A nanobody against a bacterial toxin, mutation by mutation

A lone tryptophan, the only one in this bacterial toxin sequence, sits on a helix at the site in question. Around it are leucines and acidic side chains, with a stretch of strand to one side.

The target sequence is: MKKYVLTISEQATHDLEDIWLYIANDSPQVADKFLDFILEQCQLICSAPEIGRIRDELLPGIRSFPIKRYIVYYRVTAQSIEIIRILSGYRDIDSIF

The starting nanobody is: QWQLVESGGGLVQAGGSLRLSCTASGRGFTLIAAGWYRQTAGNEREWVAFIFFNAIIEYADSVKGRFTISRDNAKNTVYLQMNSLKPEDTAVYYCARLAAIDWEGLGVDYWGQGTPVTVSS

The two are predicted to dock like this:
Amino acid sequence: MKKYVLTISEQATHDLEDIWLYIANDSPQVADKFLDFILEQCQLICSAPEIGRIRDELLPGIRSFPIKRYIVYYRVTAQSIEIIRILSGYRDIDSIF
Amino acid sequence: QWQLVESGGGLVQAGGSLRLSCTASGRGFTLIAAGWYRQTAGNEREWVAFIFFNAIIEYADSVKGRFTISRDNAKNTVYLQMNSLKPEDTAVYYCARLAAIDWEGLGVDYWGQGTPVTVSS
């Protein structure tokens, strides 16, 4: 059974901080629960990396997975799942990659 | 200005407990990813524990079962509960903000000033 280690990039960590701060303006409890949900989904990706859509047009080896209004962009390596970005699904991402 | 401030260190007898606190201050400065490190004289800082939000928590083998890391996001504060303390736990304990989760090297972008802990036998 293949087990992937979860790695979260510096930019993805910053993305998560921005998401938390945005939601926590109204309710820190709701913000905490939502970030828990995002991280649970990242663990699901580690158990089944193929569930994300291939996005090689953005960067070679990149996959995406939707979580509510956000999209997780990640890469699969030999030993790890690297979370690259977590961005709003309404955002124009062509200039980001 | 962004700051990390530790508190809760001191002198305690072996078998005792201490609770360290680390509070981040400054507009936009958060502790979503945080850790504790410790350092004895003449040695490099060693990793003790980290917490990513409330979902990813890891400990160094030397402290598993005795130390507990936790956080209060509303207070922007991270805690280290240290139980069953041993003389070898004597060190200066540093709070750290982590920029990323990278299992080969946890990236620290901000350090606190440190809080001394002395465990006497």

Every structure here is modelled, and every verdict on binding is a prediction from those models, with nothing measured. Nanobody residues are numbered sequentially, without an antibody scheme. Each design is compared with the reference, the best design so far.

We begin with Phe53→Gly in the binder's CDR2. The starting nanobody cannot be placed reliably on the toxin, so we cannot say what the phenylalanine touches. After this mutation, the binder is predicted to bind more loosely. Glycine removes a ring and frees the backbone, but the variant's placement is also uncertain, leaving no contacts to interpret.

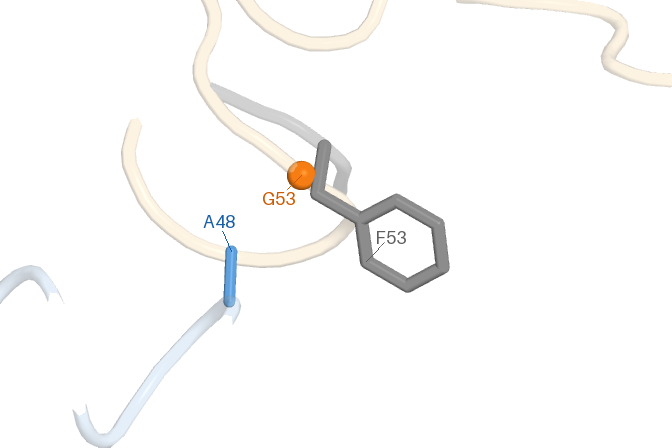
Binder mutation Phe53→Gly is shown with target Ala48, the old side chain in gray, the new residue in orange and the target in blue. Here and below, any dashes link polar atoms that lie close in one sampled model; the description keeps to bonds found in a majority of the models.

Ala55→Val adds two methyl groups to another CDR2 residue with no known partners. It has a neutral predicted influence on binding. The binder's position remains unresolved, and alanine stays.

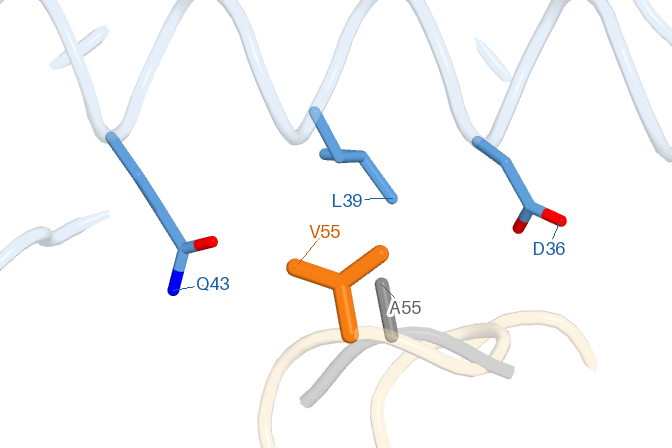
Binder mutation Ala55→Val is shown with target Asp36, Leu39 and Gln43.

Phe53→Tyr + Ala100→Asp puts a hydroxyl in CDR2 and a negative charge in CDR3, again with no prior contacts to go on. Against the reference, predicted binding is weaker. Both changes add polarity, but the effect cannot be assigned to either.

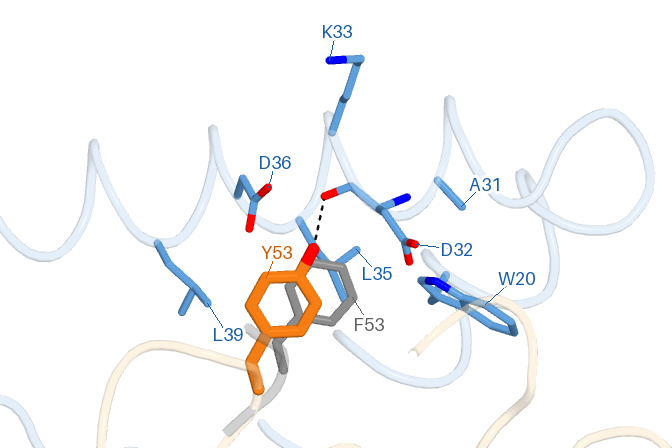
Binder mutation Phe53→Tyr is shown with target residues including Trp20, Asp32, Leu35 and Leu39.

Phe52→Gly strips the neighbouring ring from CDR2. The model suggests that this leaves affinity lower than before. Lost hydrophobic surface is a plausible cause, though neither complex is dependable enough to show it.

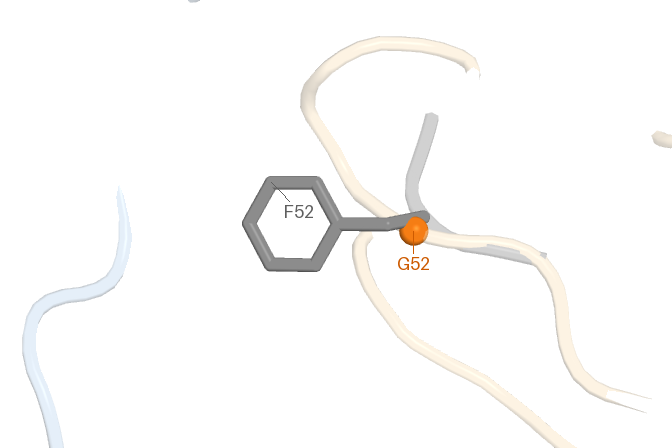
Binder mutation Phe52→Gly is shown with no target residue close enough to draw.

Phe53→Val keeps that position hydrophobic but makes it smaller and branched. According to the prediction, this variant binds worse than the reference. There is still no trustworthy interface to explain why, and the starting sequence stands.

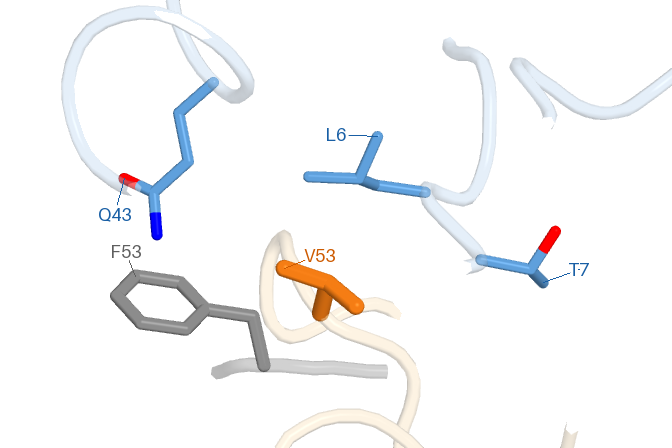
Binder mutation Phe53→Val is shown with target Leu6, Thr7 and Gln43.

Trp103→Pro replaces a bulky CDR3 residue whose contacts are likewise unknown. With this mutation, the binder is predicted to bind tighter, and the design becomes the reference. The proline makes no consistent contact with the toxin, so the benefit may be indirect, from removing an awkward indole or restricting the loop's shape.

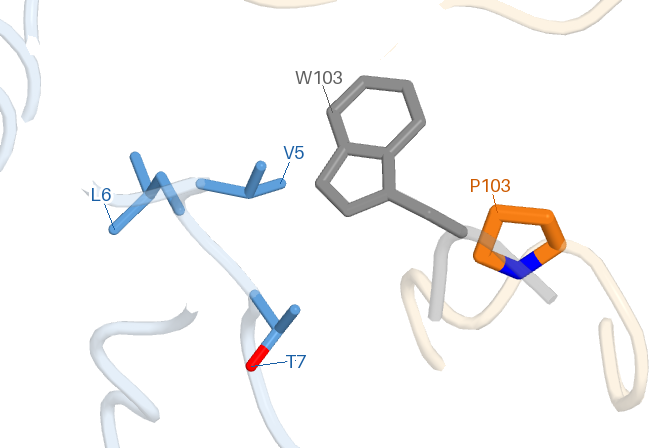
Binder mutation Trp103→Pro is shown with target Val5, Leu6 and Thr7.

Pro103→Leu + Gly107→Lys changes two CDR3 residues, neither steadily touching the target. The pair is predicted to favor binding, and both are carried forward. Leu103 lies against the toxin's strand residues Val5, Thr7 and Ser80, while Lys107 has no regular partner. In CDR2, the backbone of Asn54 gains a hydrogen bond to target Asp36. Leucine covering the valine and threonine methyl groups is an attractive explanation, but the two mutations are not tested apart.

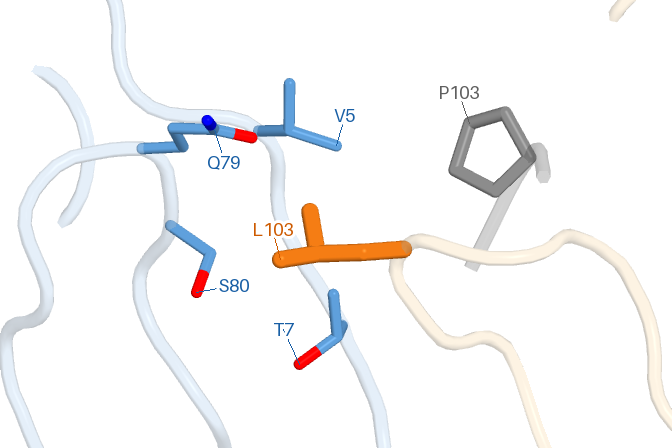
Binder mutation Pro103→Leu is shown with target Val5, Thr7, Gln79 and Ser80.

Arg97→Ala + Ile101→Arg moves a positive charge along CDR3. In the reference, Arg97 forms a salt bridge with target Glu17, and Ile101 makes a backbone-to-backbone hydrogen bond with target Ile8. Predicted binding is far weaker, and the binder no longer has a well-defined position. Alanine cannot keep the salt bridge, and the new arginine might disturb the backbone pairing; either could contribute.

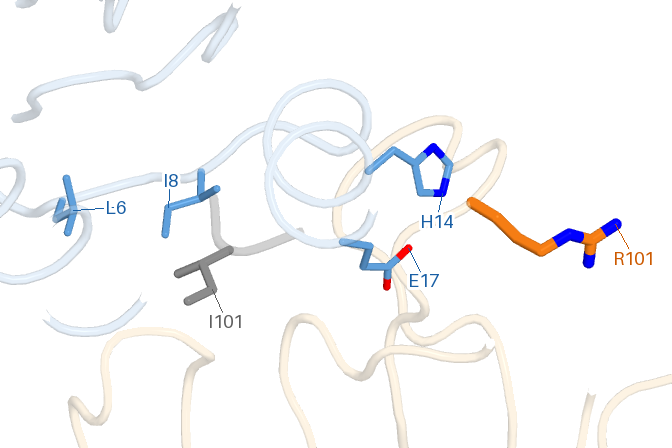
Binder mutation Ile101→Arg is overlaid on the reference complex with target Leu6, Ile8, His14 and Glu17.

Ala100→Tyr + Ile101→Arg combines the same arginine with a large ring in place of the alanine resting on target Glu10. The model suggests lower affinity than before, and the docking is again uncertain. Two long side chains may crowd a segment that approaches the toxin closely enough to pair backbones, though their shares cannot be separated.

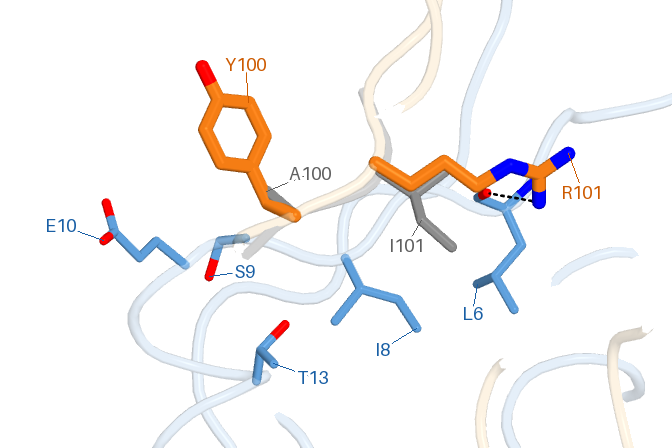
Binder mutations Ala100→Tyr + Ile101→Arg are shown with target Leu6, Ile8, Ser9, Glu10 and Thr13.

Arg97→Tyr alters only the binder's salt-bridge partner for target Glu17. This variant is predicted to bind far worse than the reference, and it cannot be placed with confidence. Tyrosine offers bulk and a hydroxyl but no charge. Together with the alanine-containing design, this suggests that the glutamate needs a positive partner here.

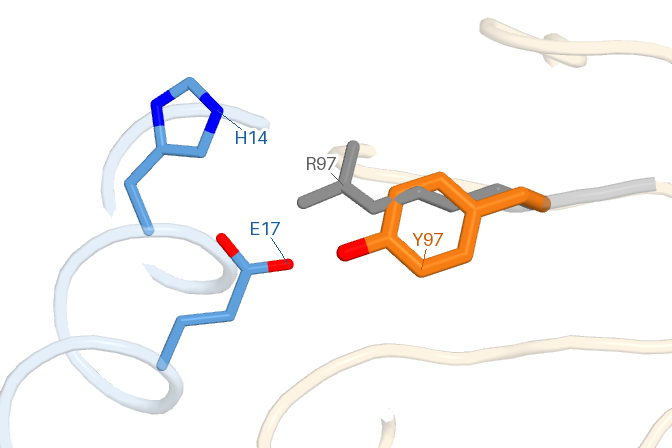
Binder mutation Arg97→Tyr is overlaid on the reference complex with target His14 and Glu17.

Back in CDR2, Ala55→Leu enlarges a side chain that touches target Leu39. After the change, the binder is expected to bind as before. Leucine reaches target Glu40 as well, but laying a hydrocarbon against a charged residue may earn little. The reference is unchanged.

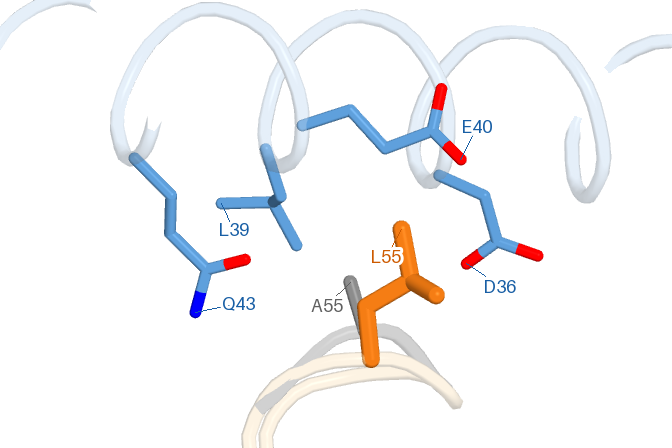
Binder mutation Ala55→Leu is shown with target Asp36, Leu39, Glu40 and Gln43.

Ala55→Lys replaces the same small contact on Leu39 with a long, charged chain. Its computed influence on binding is neutral, and it is not kept. The lysine runs along target Asp36, Leu39 and Glu40 and forms a salt bridge with Glu40, but the backbone hydrogen bond from binder Asn54 to Asp36 disappears. The gain and loss may cancel.

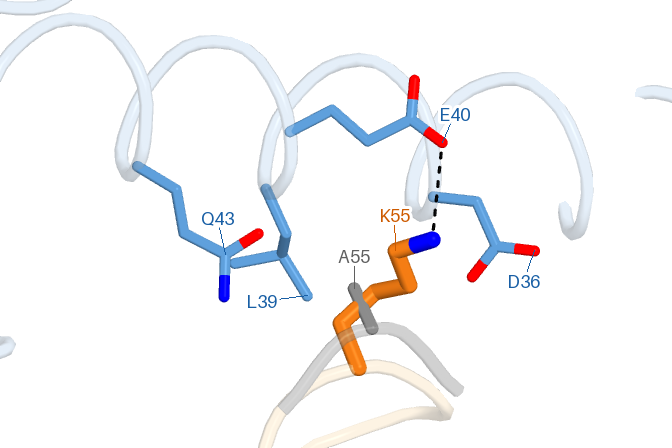
Binder mutation Ala55→Lys is shown with target Asp36, Leu39, Glu40 and Gln43.

Phe52→Leu + Ala100→Gly trims two binder residues. The Phe52 ring spans target Ile8, Thr13, Leu16 and Leu39, where strand and helices meet, and Ala100 leans on Glu10. Relative to the reference, modelled binding is weaker. Leu52 retains only Ile8 and Leu39, and Gly100 just grazes Ile8 and Thr13. Binder Ile32 and Ile56 pick up target Leu35 and Gln43 respectively, apparently too little to offset thinner packing at the mutated sites.

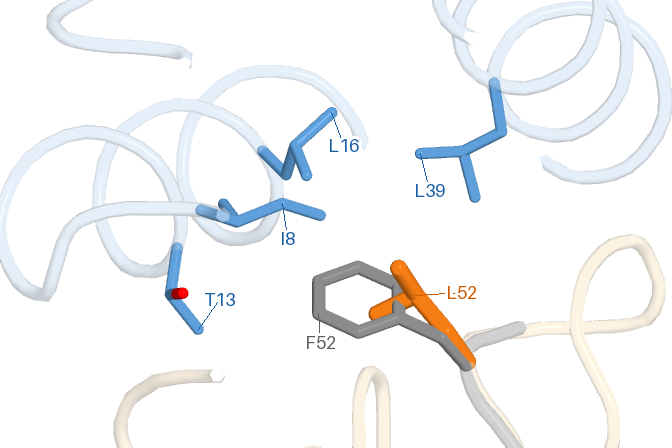
Binder mutation Phe52→Leu is shown with target Ile8, Thr13, Leu16 and Leu39.

Ala55→Val now appears with Leu103 and Lys107 present, where the alanine touches target Leu39. The model suggests that it leaves affinity higher than before, and valine joins the reference. It contacts target Asp36, Leu39 and Glu40. Binder Asn54 adds a hydrogen bond to Asp36, and Thr30 in CDR1 settles against target Glu17 with a backbone hydrogen bond. Lysine reaches the same residues without benefit, so valine's compact, branched shape may seat the loops better. Its neutral result in the starting sequence suggests that this depends on the altered CDR3.

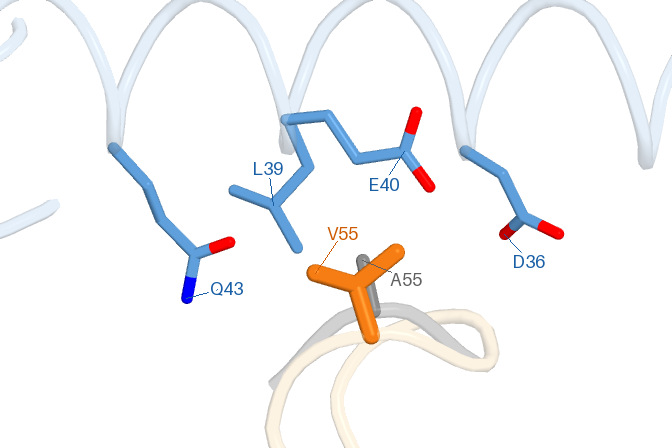
Binder mutation Ala55→Val is shown with target Asp36, Leu39, Glu40 and Gln43.

Gly28→Arg + Ile32→Phe enlarges two CDR1 residues. Gly28 only brushes target Glu17 and Leu21, while Ile32 nestles against Leu16, Glu17 and the lone tryptophan, Trp20. The pair is predicted to disfavor binding strongly, and no reliable complex emerges. There may be too little room against this helix, but we cannot tell which mutation matters more.

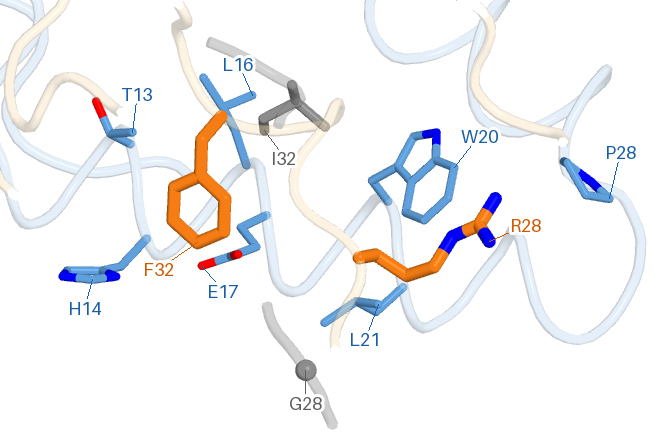
Binder mutations Gly28→Arg + Ile32→Phe are overlaid on the reference complex with target residues including Leu16, Glu17, Trp20 and Leu21.

Phe52→Ser puts a small polar group in place of the ring, which in this reference covers target Ile8, Thr13 and Leu39. After this mutation, the binder is predicted to bind far more loosely, and its placement becomes uncertain. Serine presumably leaves that largely hydrophobic patch unfilled, consistent with the designs carrying glycine or leucine here.

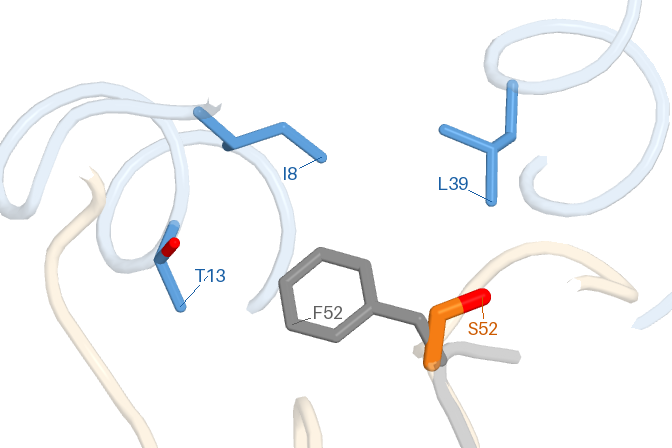
Binder mutation Phe52→Ser is overlaid on the reference complex with target Ile8, Thr13 and Leu39.

Phe53→Gly is applied to the current reference, where the ring sits on target Leu16, Leu35 and Leu39. It is predicted to favor binding by a large margin, and it is kept. Glycine itself hardly meets target Leu35, Asp36 and Leu39, but binder Ile32 now reaches Leu35, and framework Arg71 forms a salt bridge with target Asp32. The ring may have been propping the surfaces apart. The same mutation fares worse in the starting sequence, as do the valine and tyrosine designs, so removing the ring seems to pay only once other contacts hold the binder in place.

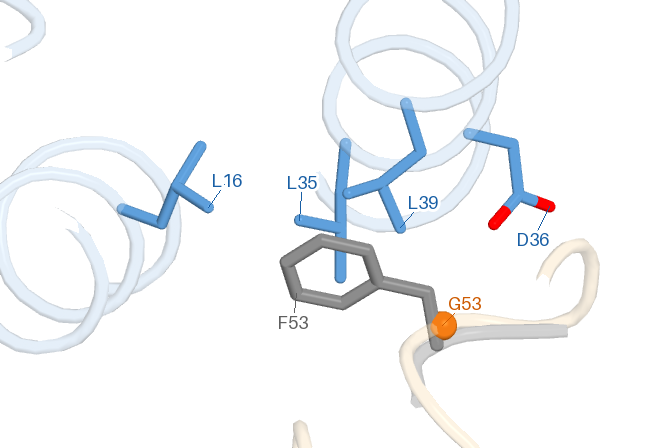
Binder mutation Phe53→Gly is shown with target Leu16, Leu35, Asp36 and Leu39.

Ile32→Met substitutes an unbranched chain for the CDR1 residue touching target Leu16, Glu17, Trp20 and Leu35. Compared with the reference, predicted binding is weaker, so isoleucine stays. Methionine keeps the other partners but loses Trp20, suggesting that isoleucine's branched shape fits better beside the indole.

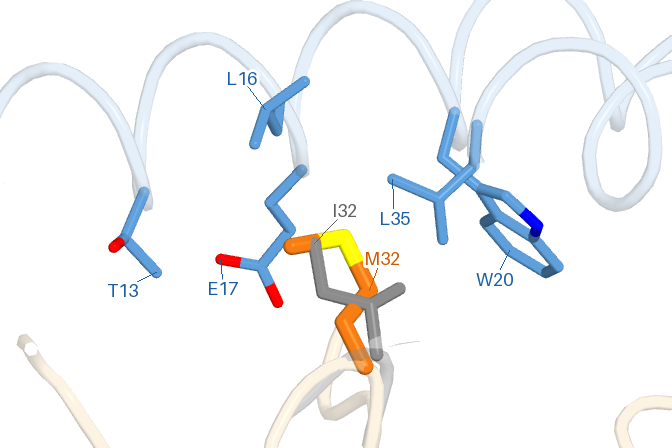
Binder mutation Ile32→Met is shown with target Thr13, Leu16, Glu17, Trp20 and Leu35.

The best design overall carries Phe53→Gly + Ala55→Val + Trp103→Leu + Gly107→Lys. It is predicted to bind far better than the start, with a confidently modelled interface.

Its sequence is: QWQLVESGGGLVQAGGSLRLSCTASGRGFTLIAAGWYRQTAGNEREWVAFIFGNVIIEYADSVKGRFTISRDNAKNTVYLQMNSLKPEDTAVYYCARLAAIDLEGLKVDYWGQGTPVTVSS

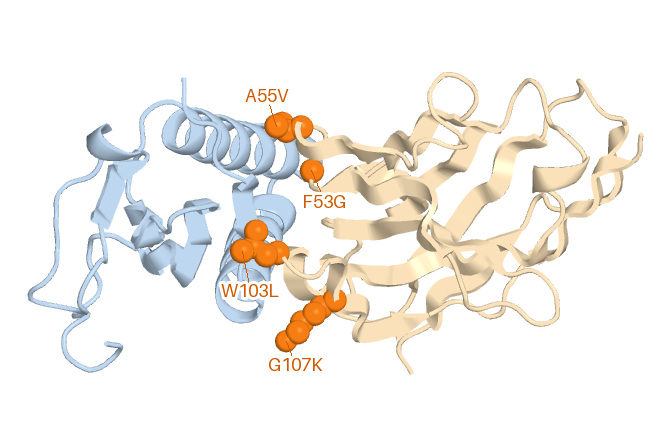
The whole final complex shows the target in pale blue, the binder in pale orange and the side chains that differ from the start as orange spheres.

The predictions favor a binder with a closely fitted hydrophobic centre: an aromatic Phe52 over target Ile8, Thr13, Leu16 and Leu39, and a branched Ile32 beside target Trp20. With the rest in place, they prefer glycine at binder position 53 and a compact valine at 55. In CDR3, small Ala99 and Ala100 lie on target Glu10, Ile101 pairs its backbone with target Ile8, and Leu103 covers the strand surface.

Around that centre, the toxin's acidic residues meet complementary partners. Binder Arg97 pairs with Glu17, Arg71 with Asp32 and, in the final model, Lys107 with Glu10, though only Arg97 is tested alone. Binder Thr30 hydrogen-bonds to Glu17 and Asn54 to Asp32 and Asp36, while framework Asn73 rests on Trp20 and bonds to the backbone of target Pro28. The predictions argue against removing the charge at binder position 97, shrinking Phe52 or replacing Ile32 with methionine, and against bulky pairs at 28 and 32 or at 100 and 101.